Student: The target is a polymerase beta nucleotidyltransferase domain-containing protein from Acidobacteriota, possibly just one domain of it: MKMATGFIDKDAVLAARNLLRSMGATQVFIFGSAAKGRLRPDSDVDMAATGLPSQVYFSAVSKASDLLGRPVDLVDLDEPTPLVGYLLASGELVRVE

The starting binder is an antibody Fv: VH: QVQLVQSGAEVKKPGSSVKVSCKASGGIISKLLISWVRQAPGQGLEWMGWIRHLADMTNYAQKFQGRVIITADESSNTAYMELNSLKSEDTAVYYCAKPHVAPDDDDGELSESQMDIWGQGTMVTVSS VL: DIVLTQTPLSLPVSLGDQASISCRSSQSLVPSYGLNAPHWYLQKPGQSPKLLIYKTSNRYSGVPDRFSGSGSGTDFTLKISRVEAEDLGVYFCSQLSYSLILTFGAGTKLELK

Predicted complex (target, then binder):
């Protein structure tokens, strides 16, 4: 068995970004393996957003996952967690444009 | 590698404003967290705020809230710190910096996220 | 807010001495991603601060092995096994919070007797 990697489908990521923005997000990013072009076929997609209301968070994750056809790990950049601090400080975030 | 180069020393009168620039080379300012720190003569280091331009996020120390404006310009690859309503107590060297961070599963390579980078400092003197 | 208290504020030494500098935080530090972790800087006259030790005990690139860091919780120490002339200056302990606020100790001036 081989483990192929690559970039995520740009059109699908843009559709997910547009979905998240329609739910209140102001900025949407990818990071991790998806952003580095190292996404495995069985990997979750790491996304992050600003402005997304906490009340819609679970729904947003579910809908984005359905749209991308694979699980999405969505980080709320408005939360002061260690991971958020690292993502903001590290330069790993790639804005979905 | 990545360098931060700041604008030159300034002499200002009380009540005026100063805008210090911080230009990145070997890196992209909009992808970096840029923190501003000052040091009054003979004193310690005092954090003023940061900008994470790509995320449209800034954070200011309470002491400077309402007087400080931190911005960045992608086209010139430059961050700026503007301090308004200057007082003699604002006489200091002003630094821009990208602080060290690392992933928890660090593989030992010195990546852009792991580099600790400081500008050379900008002396701002506020006197009548 | 986290307060870092350094002792001593002035440390006179002779070249070749061992030197030890203490940093105590007002809250227990919980390191993750290099955040909320004690770092040590050296600032020589007329220069910007230079990172020596990150995450309590890791030497930054190019830092001689005579520098070592240790500690946990609220109490951290920087040691210099044999002070050289190039080591003179002001040492700061520091941490970067999860909200990316930089905190510094007041500094320890390492100077010749």
């Amino acid at each position: 068995m081989k483990m192929a990697t690559g970039f995520i489908d740009k059109d699908a990521v843009l559709a997910a970004r547009n979905l998240l923005r329609s739910m209140g997000a102001t900025q949407v990013f990818i990071f991790g393996s998806a952003a580095k072009g190292r996404l495995r076929p069985d990997s979750d997609v790491d996304m992050a957003a600003t402005g997304l209301p906490s009340q819609v968070y679970f729904s947003a994750v579910s809908k984005a996952s359905d749209l991308l056809g694979r699980p999405v790990d969505l980080v709320d950049l408005d939360e002061p967690t260690p991971l958020v601090g690292y993502l903001l400080a590290s330069g790993e975030l790639v804005r979905v444009e | 590698q990545v360098q931060l180069v700041q604008s030159g020393a300034e002499v200002k009168k009380p009540g005026s404003s100063v805008k210090v620039s911080c230009k990145a080379s070997g890196g992209i300012i909009s992808k970096l967290l840029i923190s501003w720190v000052r040091q009054a003569p003979g004193q310690g280091l005092e954090w003023m705020g940061w900008i994470r331009h790509l995320a449209d996020m800034t954070n200011y120390a309470q002491k400077f809230q309402g007087r400080v404006i931190i911005t960045a310009d992608e086209s010139s690859n430059t961050a700026y710190m503007e301090l308004n309503s200057l007082k003699s107590e604002d006489t200091a060297v002003y630094y821009c910096a990208k602080p060290h961070v690392a992933p928890d599963d660090d593989d030992g390579e010195l990546s852009e996220s792991q580099m600790d980078i400081w500008g050379q400092g900008t002396m701002v003197t506020v006197s009548s | 807010d986290i307060v870092l208290t350094q002792t001593p504020l002035s440390l006179p030494v002779s070249l070749g001495d061992q030197a030890s500098i203490s940093c105590r935080s007002s809250q227990s530090l919980v390191p993750s991603y290099g955040l909320n972790a004690p770092h040590w800087y050296l600032q020589k006259p007329g220069q910007s601060p230079k990172l020596l030790i990150y995450k309590t005990s890791n030497r930054y690139s190019g830092v001689p092995d005579r520098f070592s860091g240790s500690g946990s919780g609220t109490d951290f120490t920087l040691k210099i096994s044999r002070v050289e002339a190039e080591d003179l200056g002001v040492y700061f302990c520091s941490q970067l919070s999860y909200s990316l606020i930089l905190t510094f100790g007041a500094g320890t001036k390492l100077e010749l007797k």

Where does it sit?

Tutor: Mainly on the target's helical residues from Pro82 to Ser90, reaching Gln27 in a strand and Arg95 in a loop. Numbering is sequential along each chain. Every structure and outcome here is computed, not measured.

Student: What happens with light-chain Ser32 to Arg and Leu100 to Trp?

Tutor: Ser32 rests on target Pro82, and Leu100 on target Gly85, Leu88 and Ala89. The mutant scores far below the start, with no reliable pose. Either larger side chain might crowd the helix.

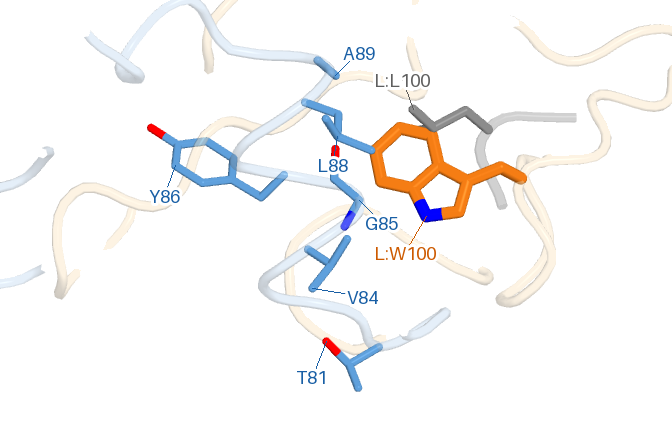
Light-chain Leu100 to Trp, overlaid on the earlier pose near target Gly85, Leu88 and Ala89, with the old side chain gray, the new orange and the target blue. These views use one predicted model apiece and draw its polar contacts as dashes; a bond that most other predictions lack is treated as absent in the text.

Student: And heavy-chain Lys31 to Gly with Asp56 to Ala?

Tutor: Lys31 grazes target Gly91, while Asp56 hydrogen-bonds to target Gln27. Predicted binding is much weaker, and the placement is uncertain. Alanine cannot make that side-chain bond, and glycine may loosen the loop.

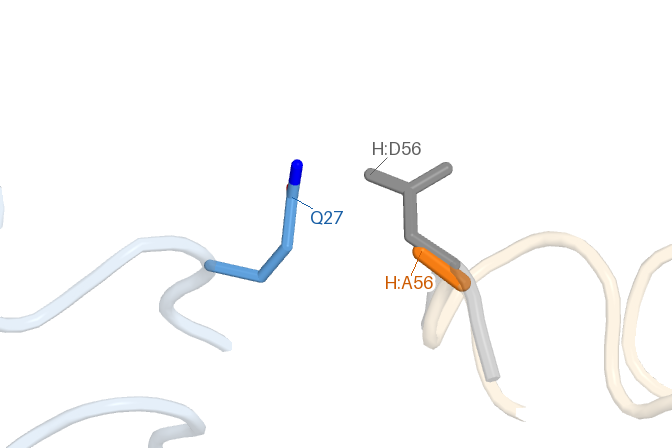
Heavy-chain Asp56 to Ala, overlaid on the earlier pose beside target Gln27.

Student: How about heavy-chain Ser113 to Asp and Gln114 to Lys?

Tutor: Ser113 lies against target Ser90; Gln114 has no stable contact. This mutant is superior by the score and becomes the template, the best design so far, on which further edits build. Asp113 keeps Ser90 and adds a hydrogen bond to the target's Gly91 backbone. That may help, although Lys114 could contribute without touching the target.

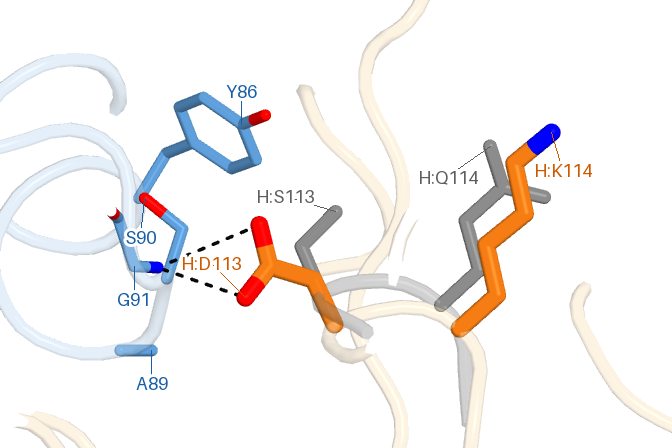
Heavy-chain Ser113 to Asp and Gln114 to Lys, near target Ser90 and Gly91.

Student: Suppose heavy-chain Asp113 goes to Thr and light-chain Tyr33 to Gly?

Tutor: Asp113 makes that new bond, and Tyr33 covers target Pro82, Leu83 and Tyr86. The mutant scores below the template. The pose shifts, Thr113 only brushes target Ala89, and Gly33 has no lasting contact. Losing both the bond and the ring's broad surface probably costs it.

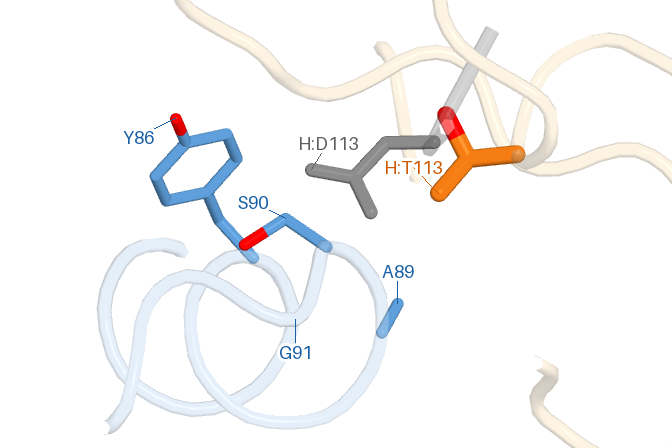
Heavy-chain Asp113 to Thr, near target Ala89, Ser90 and Gly91.

Student: What of heavy-chain Leu33 to Met and Pro103 to Tyr, with light-chain Tyr33 to His and Leu35 to Ile?

Tutor: In order, they touch target Ala89, Tyr86, the Pro82 patch and Gly85. The result is far inferior by the score. In a shifted pose, Met33 hardly reaches Ala89, Tyr103 leaves the target, and His33 keeps only Tyr86, while Ile35 stays on Gly85. A new salt bridge from heavy-chain Asp56 to target Arg95 apparently cannot offset the thinner helix packing.

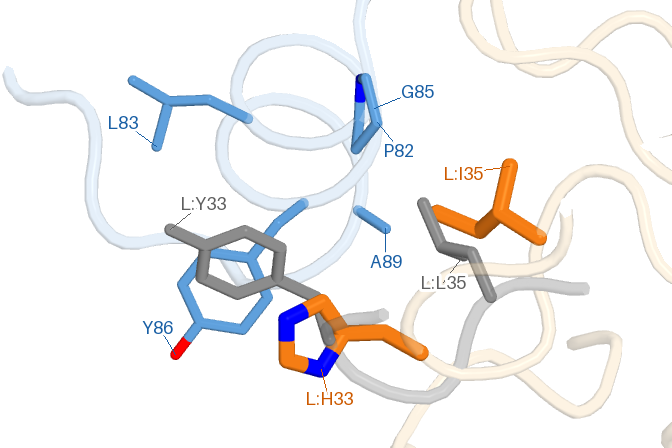
Light-chain Tyr33 to His and Leu35 to Ile, near target Pro82, Gly85 and Tyr86.

Student: And heavy-chain Leu33 to Tyr with light-chain Tyr98 to Trp?

Tutor: Leu33 meets target Ala89, and Tyr98 target Pro82. Predicted binding is much weaker. Trp98 spreads over target Pro80 to Pro82 and gains a backbone hydrogen bond with Gly85, but heavy-chain Tyr33 loses Ala89. Perhaps a ring fits poorly there.

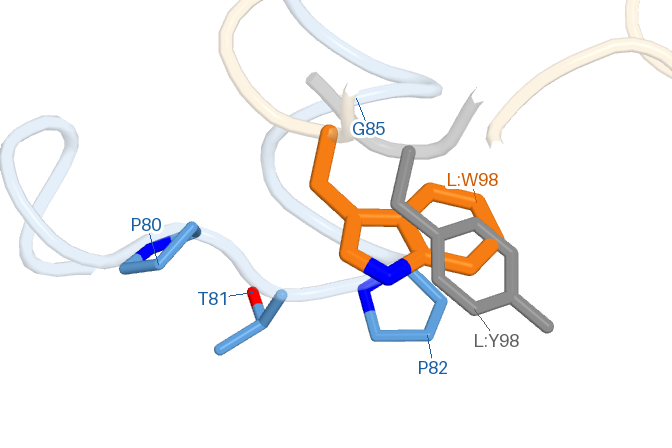
Light-chain Tyr98 to Trp, with target Pro80, Thr81, Pro82 and Gly85.

Student: What about heavy-chain Leu33 to Val, Arg52 to Ile and Ala55 to Phe, plus light-chain Tyr98 to Val?

Tutor: Besides the Ala89 and Pro82 contacts just described, Arg52 hydrogen-bonds to the target backbone at Leu88 and Ser90, and Ala55 skims the area around target Phe29. The mutant is inferior by the score. Both valines keep contact, and Phe55 settles on target Phe29 and Leu93. Ile52 still touches Leu88 but cannot form those bonds, which may outweigh the added packing.

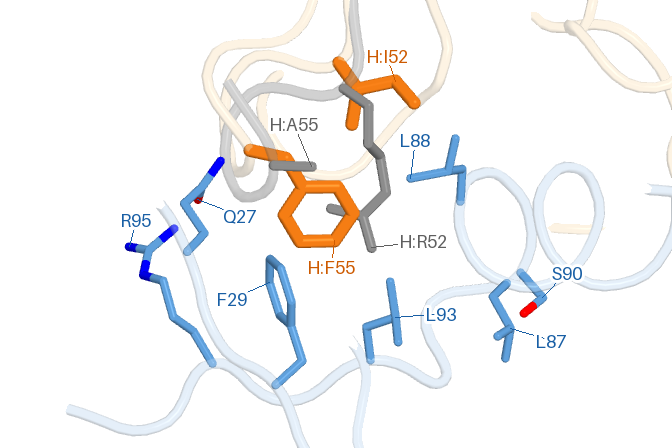
Heavy-chain Ala55 to Phe and Arg52 to Ile, near target Phe29, Leu88, Ser90 and Leu93.

Student: Heavy-chain Leu33 to Ile and light-chain Leu100 to Phe?

Tutor: Both leucines touch target Ala89, with Leu100 also on Gly85 and Leu88. It scores far below the template, and no dependable pose emerges. Both replacements are hydrophobic, so shape may be the issue.

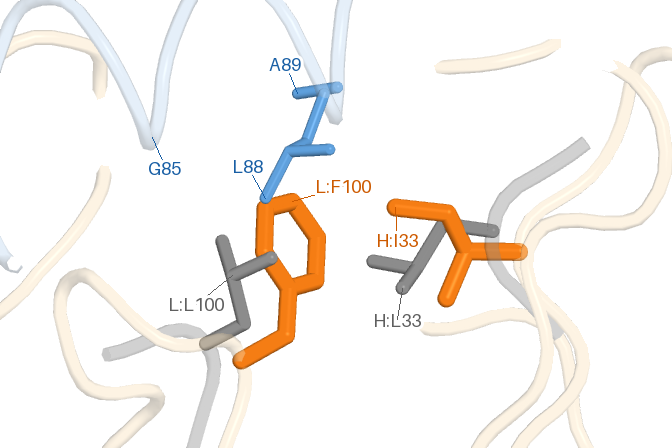
Light-chain Leu100 to Phe and heavy-chain Leu33 to Ile, near target Gly85, Leu88 and Ala89.

Student: How do heavy-chain Gly108 to Asp and light-chain Ser97 to Asn fare?

Tutor: Neither original residue stays in contact with the target. Predicted binding is about unchanged, so the template stands. The replacements make no steady contact either, which probably explains the tolerance.

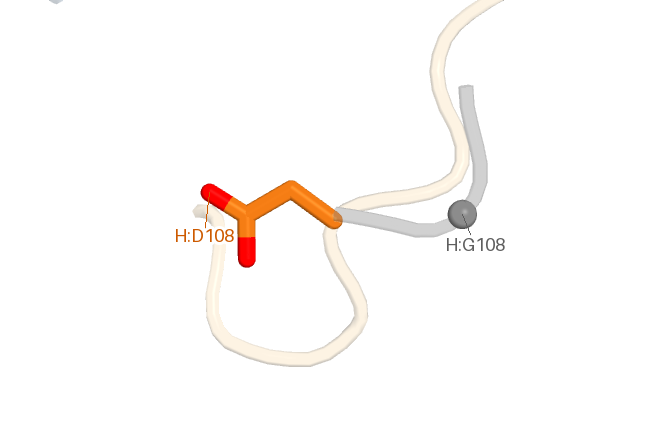
Heavy-chain Gly108 to Asp, with the old binder overlaid on the new pose and no target residue close enough to draw.

Student: And heavy-chain Leu54 to Met with light-chain Ser32 to Thr?

Tutor: Leu54 lies on target Phe29 and Arg95, and Ser32 on target Pro82. The mutant scores level with the template, which stays. These conservative replacements keep the same partners, suggesting some latitude.

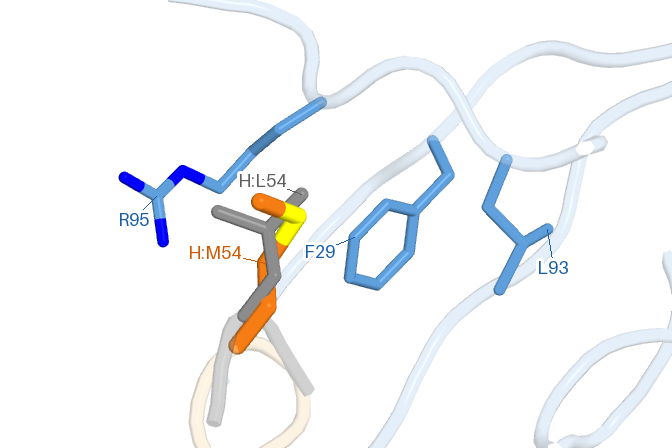
Heavy-chain Leu54 to Met, near target Phe29, Leu93 and Arg95.

Student: What if light-chain Leu35 goes to Gln and Tyr98 to Arg?

Tutor: They cover target Gly85 and Pro82, respectively. By the score this is far inferior, with no trustworthy pose. Polar and charged groups are likely poor partners for that nonpolar surface.

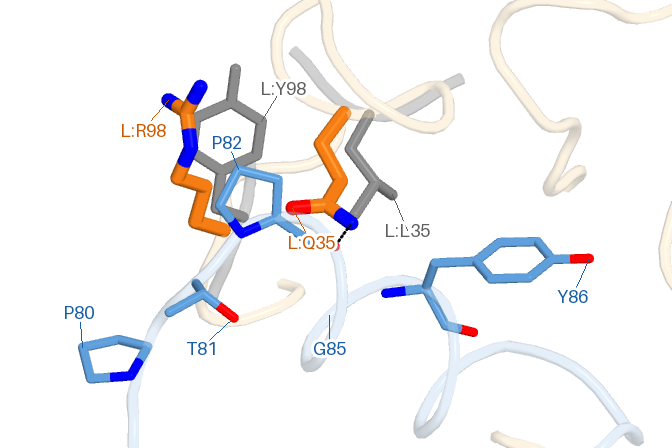
Light-chain Leu35 to Gln and Tyr98 to Arg, near target Pro82 and Gly85.

Student: Heavy-chain His100 to Val and light-chain Ser32 to Leu?

Tutor: His100 has no regular target partner; Ser32 touches target Pro82. Predicted binding is stronger, and this becomes the template. Leu32 stays on Pro82, plausibly offering its ring more nonpolar surface. Val100 remains off the target, but an indirect effect is possible.

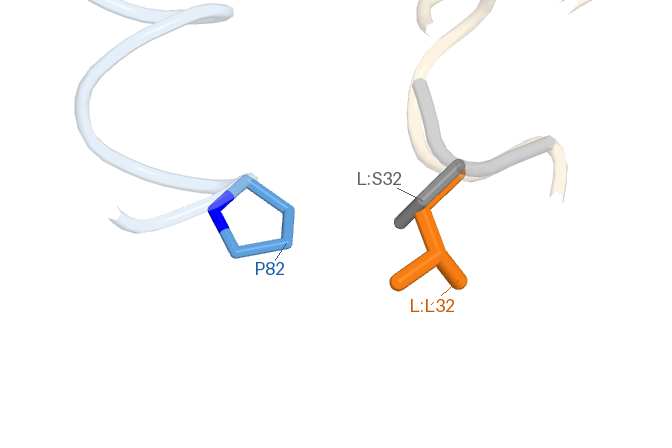
Light-chain Ser32 to Leu, beside target Pro82.

Student: How about light-chain Tyr98 to Phe and Leu100 to Trp?

Tutor: Tyr98 sits on target Pro82, and Leu100 on target Gly85, Leu88 and Ala89. The mutant scores far below the template and cannot be placed with confidence. Trp100 has now appeared in two such mutants, so its bulk is the likelier cause, though it is never tested alone.

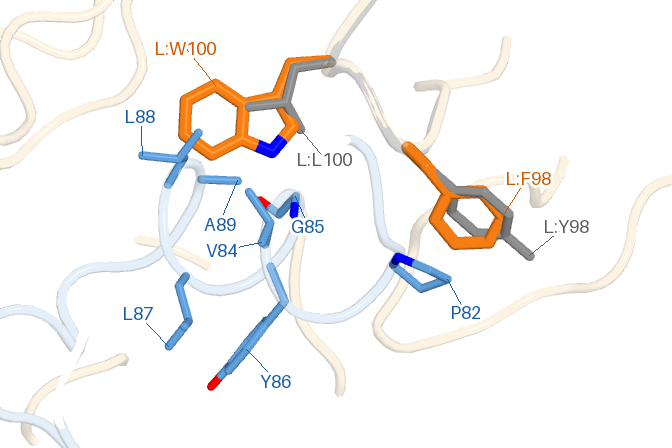
Light-chain Leu100 to Trp and Tyr98 to Phe, overlaid on the earlier pose near target Pro82, Gly85, Leu88 and Ala89.

Student: And heavy-chain Leu54 to Val with light-chain Tyr33 to His?

Tutor: Leu54 makes a backbone hydrogen bond to target Arg95; Tyr33 spans target Pro82, Leu83 and Tyr86. Predicted binding is weaker. Val54 keeps its bond and lies on target Phe29 and Arg95, whereas His33 loses Pro82. The smaller, more polar ring is the likelier cost.

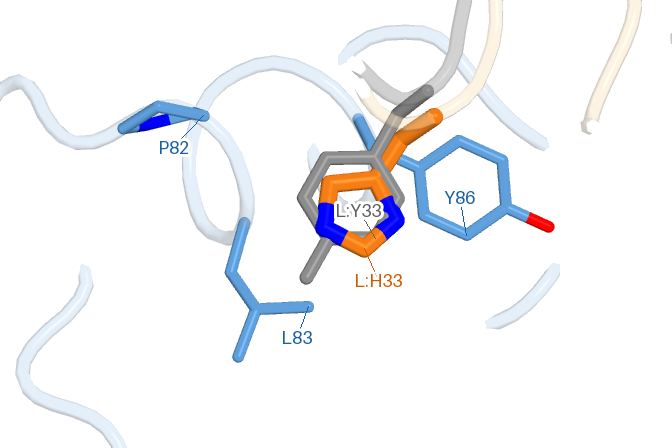
Light-chain Tyr33 to His, with target Pro82, Leu83 and Tyr86.

Student: What about heavy-chain Arg52 to Gln, Ala102 to Val and Gly108 to Asp, with light-chain Ser99 to Ile?

Tutor: Only Arg52 has steady contacts, touching target Leu88 and bonding to the backbone there and at Ser90. This mutant scores above the template and replaces it. Gln52 keeps both Leu88 interactions, Ile99 reaches target Pro80, and Val102 and Asp108 stay clear. The new hydrophobic contact may help, but no edit is isolated. Heavy-chain Asp113 loses its bond to target Gly91, so that bond seems dispensable.

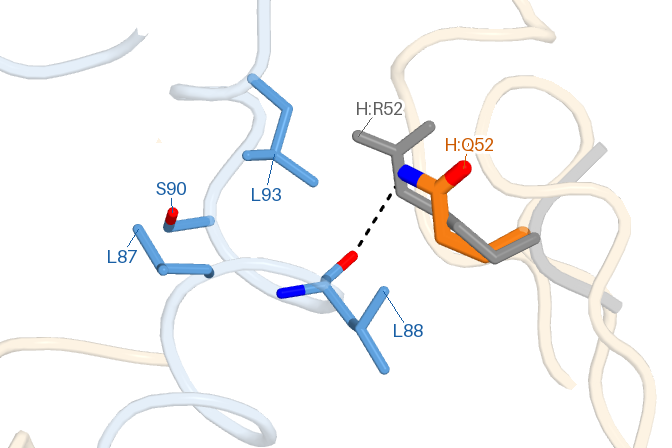
Heavy-chain Arg52 to Gln, near target Leu88 and Ser90.

Student: Heavy-chain Lys31 to Arg and Glu112 to Asp?

Tutor: Lys31 just reaches target Gly91, and Glu112 has no stable partner. The mutant is comparable by the score, leaving the template in place. Asp112 stays off the target, while Arg31 hydrogen-bonds to the Gly91 backbone. An exposed bond may gain little over bonding to water.

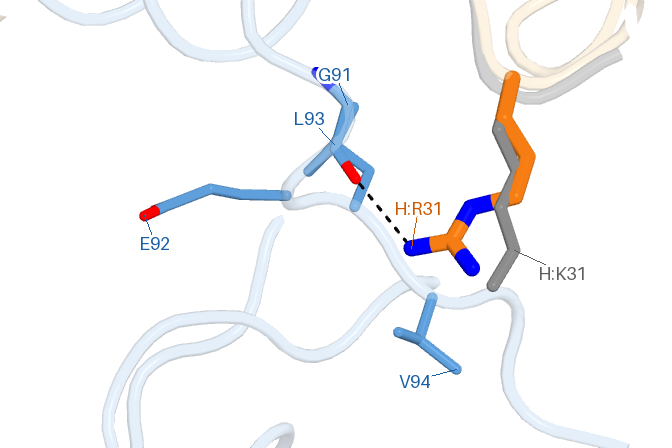
Heavy-chain Lys31 to Arg, near target Gly91.

Student: And heavy-chain Asp113 to Tyr, with light-chain Tyr33 to Lys, Tyr98 to Trp and Leu100 to Phe?

Tutor: Asp113 now grazes target Ser90, both tyrosines touch target Pro82, and Leu100 covers target Gly85, Leu88 and Ala89. Predicted binding is much weaker. Tyr113 lies on Ser90 and Gly91, and Trp98 and Phe100 keep the old contacts, but Lys33 loses Pro82. That loss may contribute, though the contacts alone hardly explain so large a drop.

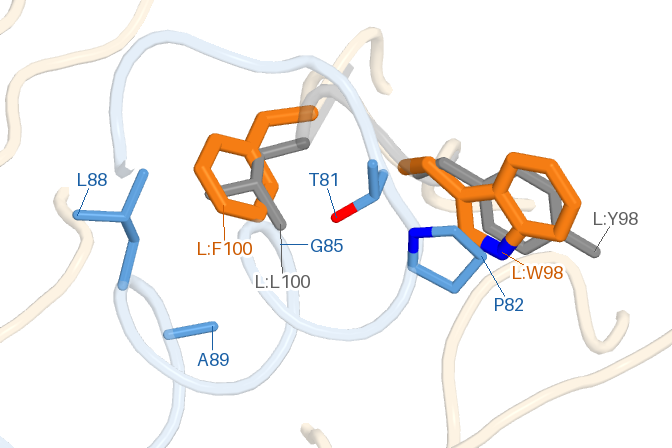
Light-chain Leu100 to Phe and Tyr98 to Trp, near target Pro82, Gly85, Leu88 and Ala89.

Student: Which design is best overall?

Tutor: The current template, which scores far above the start and has a confidently predicted interface. It carries heavy-chain Gln52, Val100, Val102, Asp108, Asp113 and Lys114, plus light-chain Leu32 and Ile99: VH: QVQLVQSGAEVKKPGSSVKVSCKASGGIISKLLISWVRQAPGQGLEWMGWIQHLADMTNYAQKFQGRVIITADESSNTAYMELNSLKSEDTAVYYCAKPVVVPDDDDDELSEDKMDIWGQGTMVTVSS VL: DIVLTQTPLSLPVSLGDQASISCRSSQSLVPLYGLNAPHWYLQKPGQSPKLLIYKTSNRYSGVPDRFSGSGSGTDFTLKISRVEAEDLGVYFCSQLSYILILTFGAGTKLELK

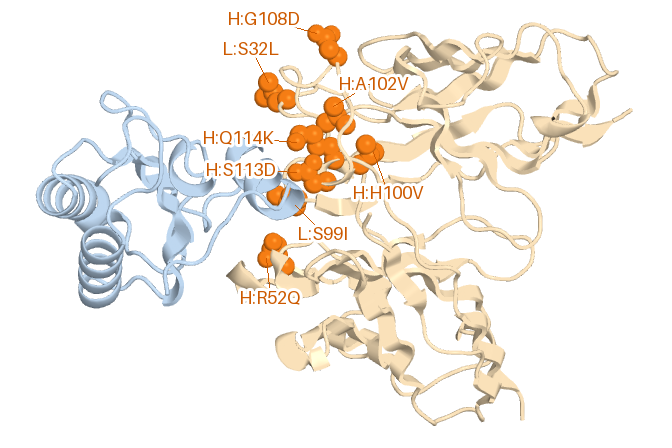
The final complex, with the target pale blue, the binder pale orange and side chains that differ from the start as orange spheres.

Student: So what does this target want from a binder?

Tutor: The predictions favor close, nonpolar cover of its helical surface. On the light chain, that means Leu32, Tyr33 and Tyr98 around target Pro82, Ile99 on Pro80, Leu35 on Gly85, and Leu100 across Gly85, Leu88 and Ala89. On the heavy chain, Leu33 meets target Ala89, Met57 meets Leu88, and Val101 and Pro103 meet Tyr86.

They also favor a hydrogen-bond donor at heavy-chain 52 for the target's Leu88 backbone. Target Arg95 is held by heavy-chain Leu54 and a salt bridge from framework Glu74.

They disfavor aromatic rings at light-chain 100, replacing either heavy-chain Leu33 or light-chain Tyr33, and polar substitutes at light-chain 35 and 98. Since every mutant combines edits, these are patterns rather than proof about any single position.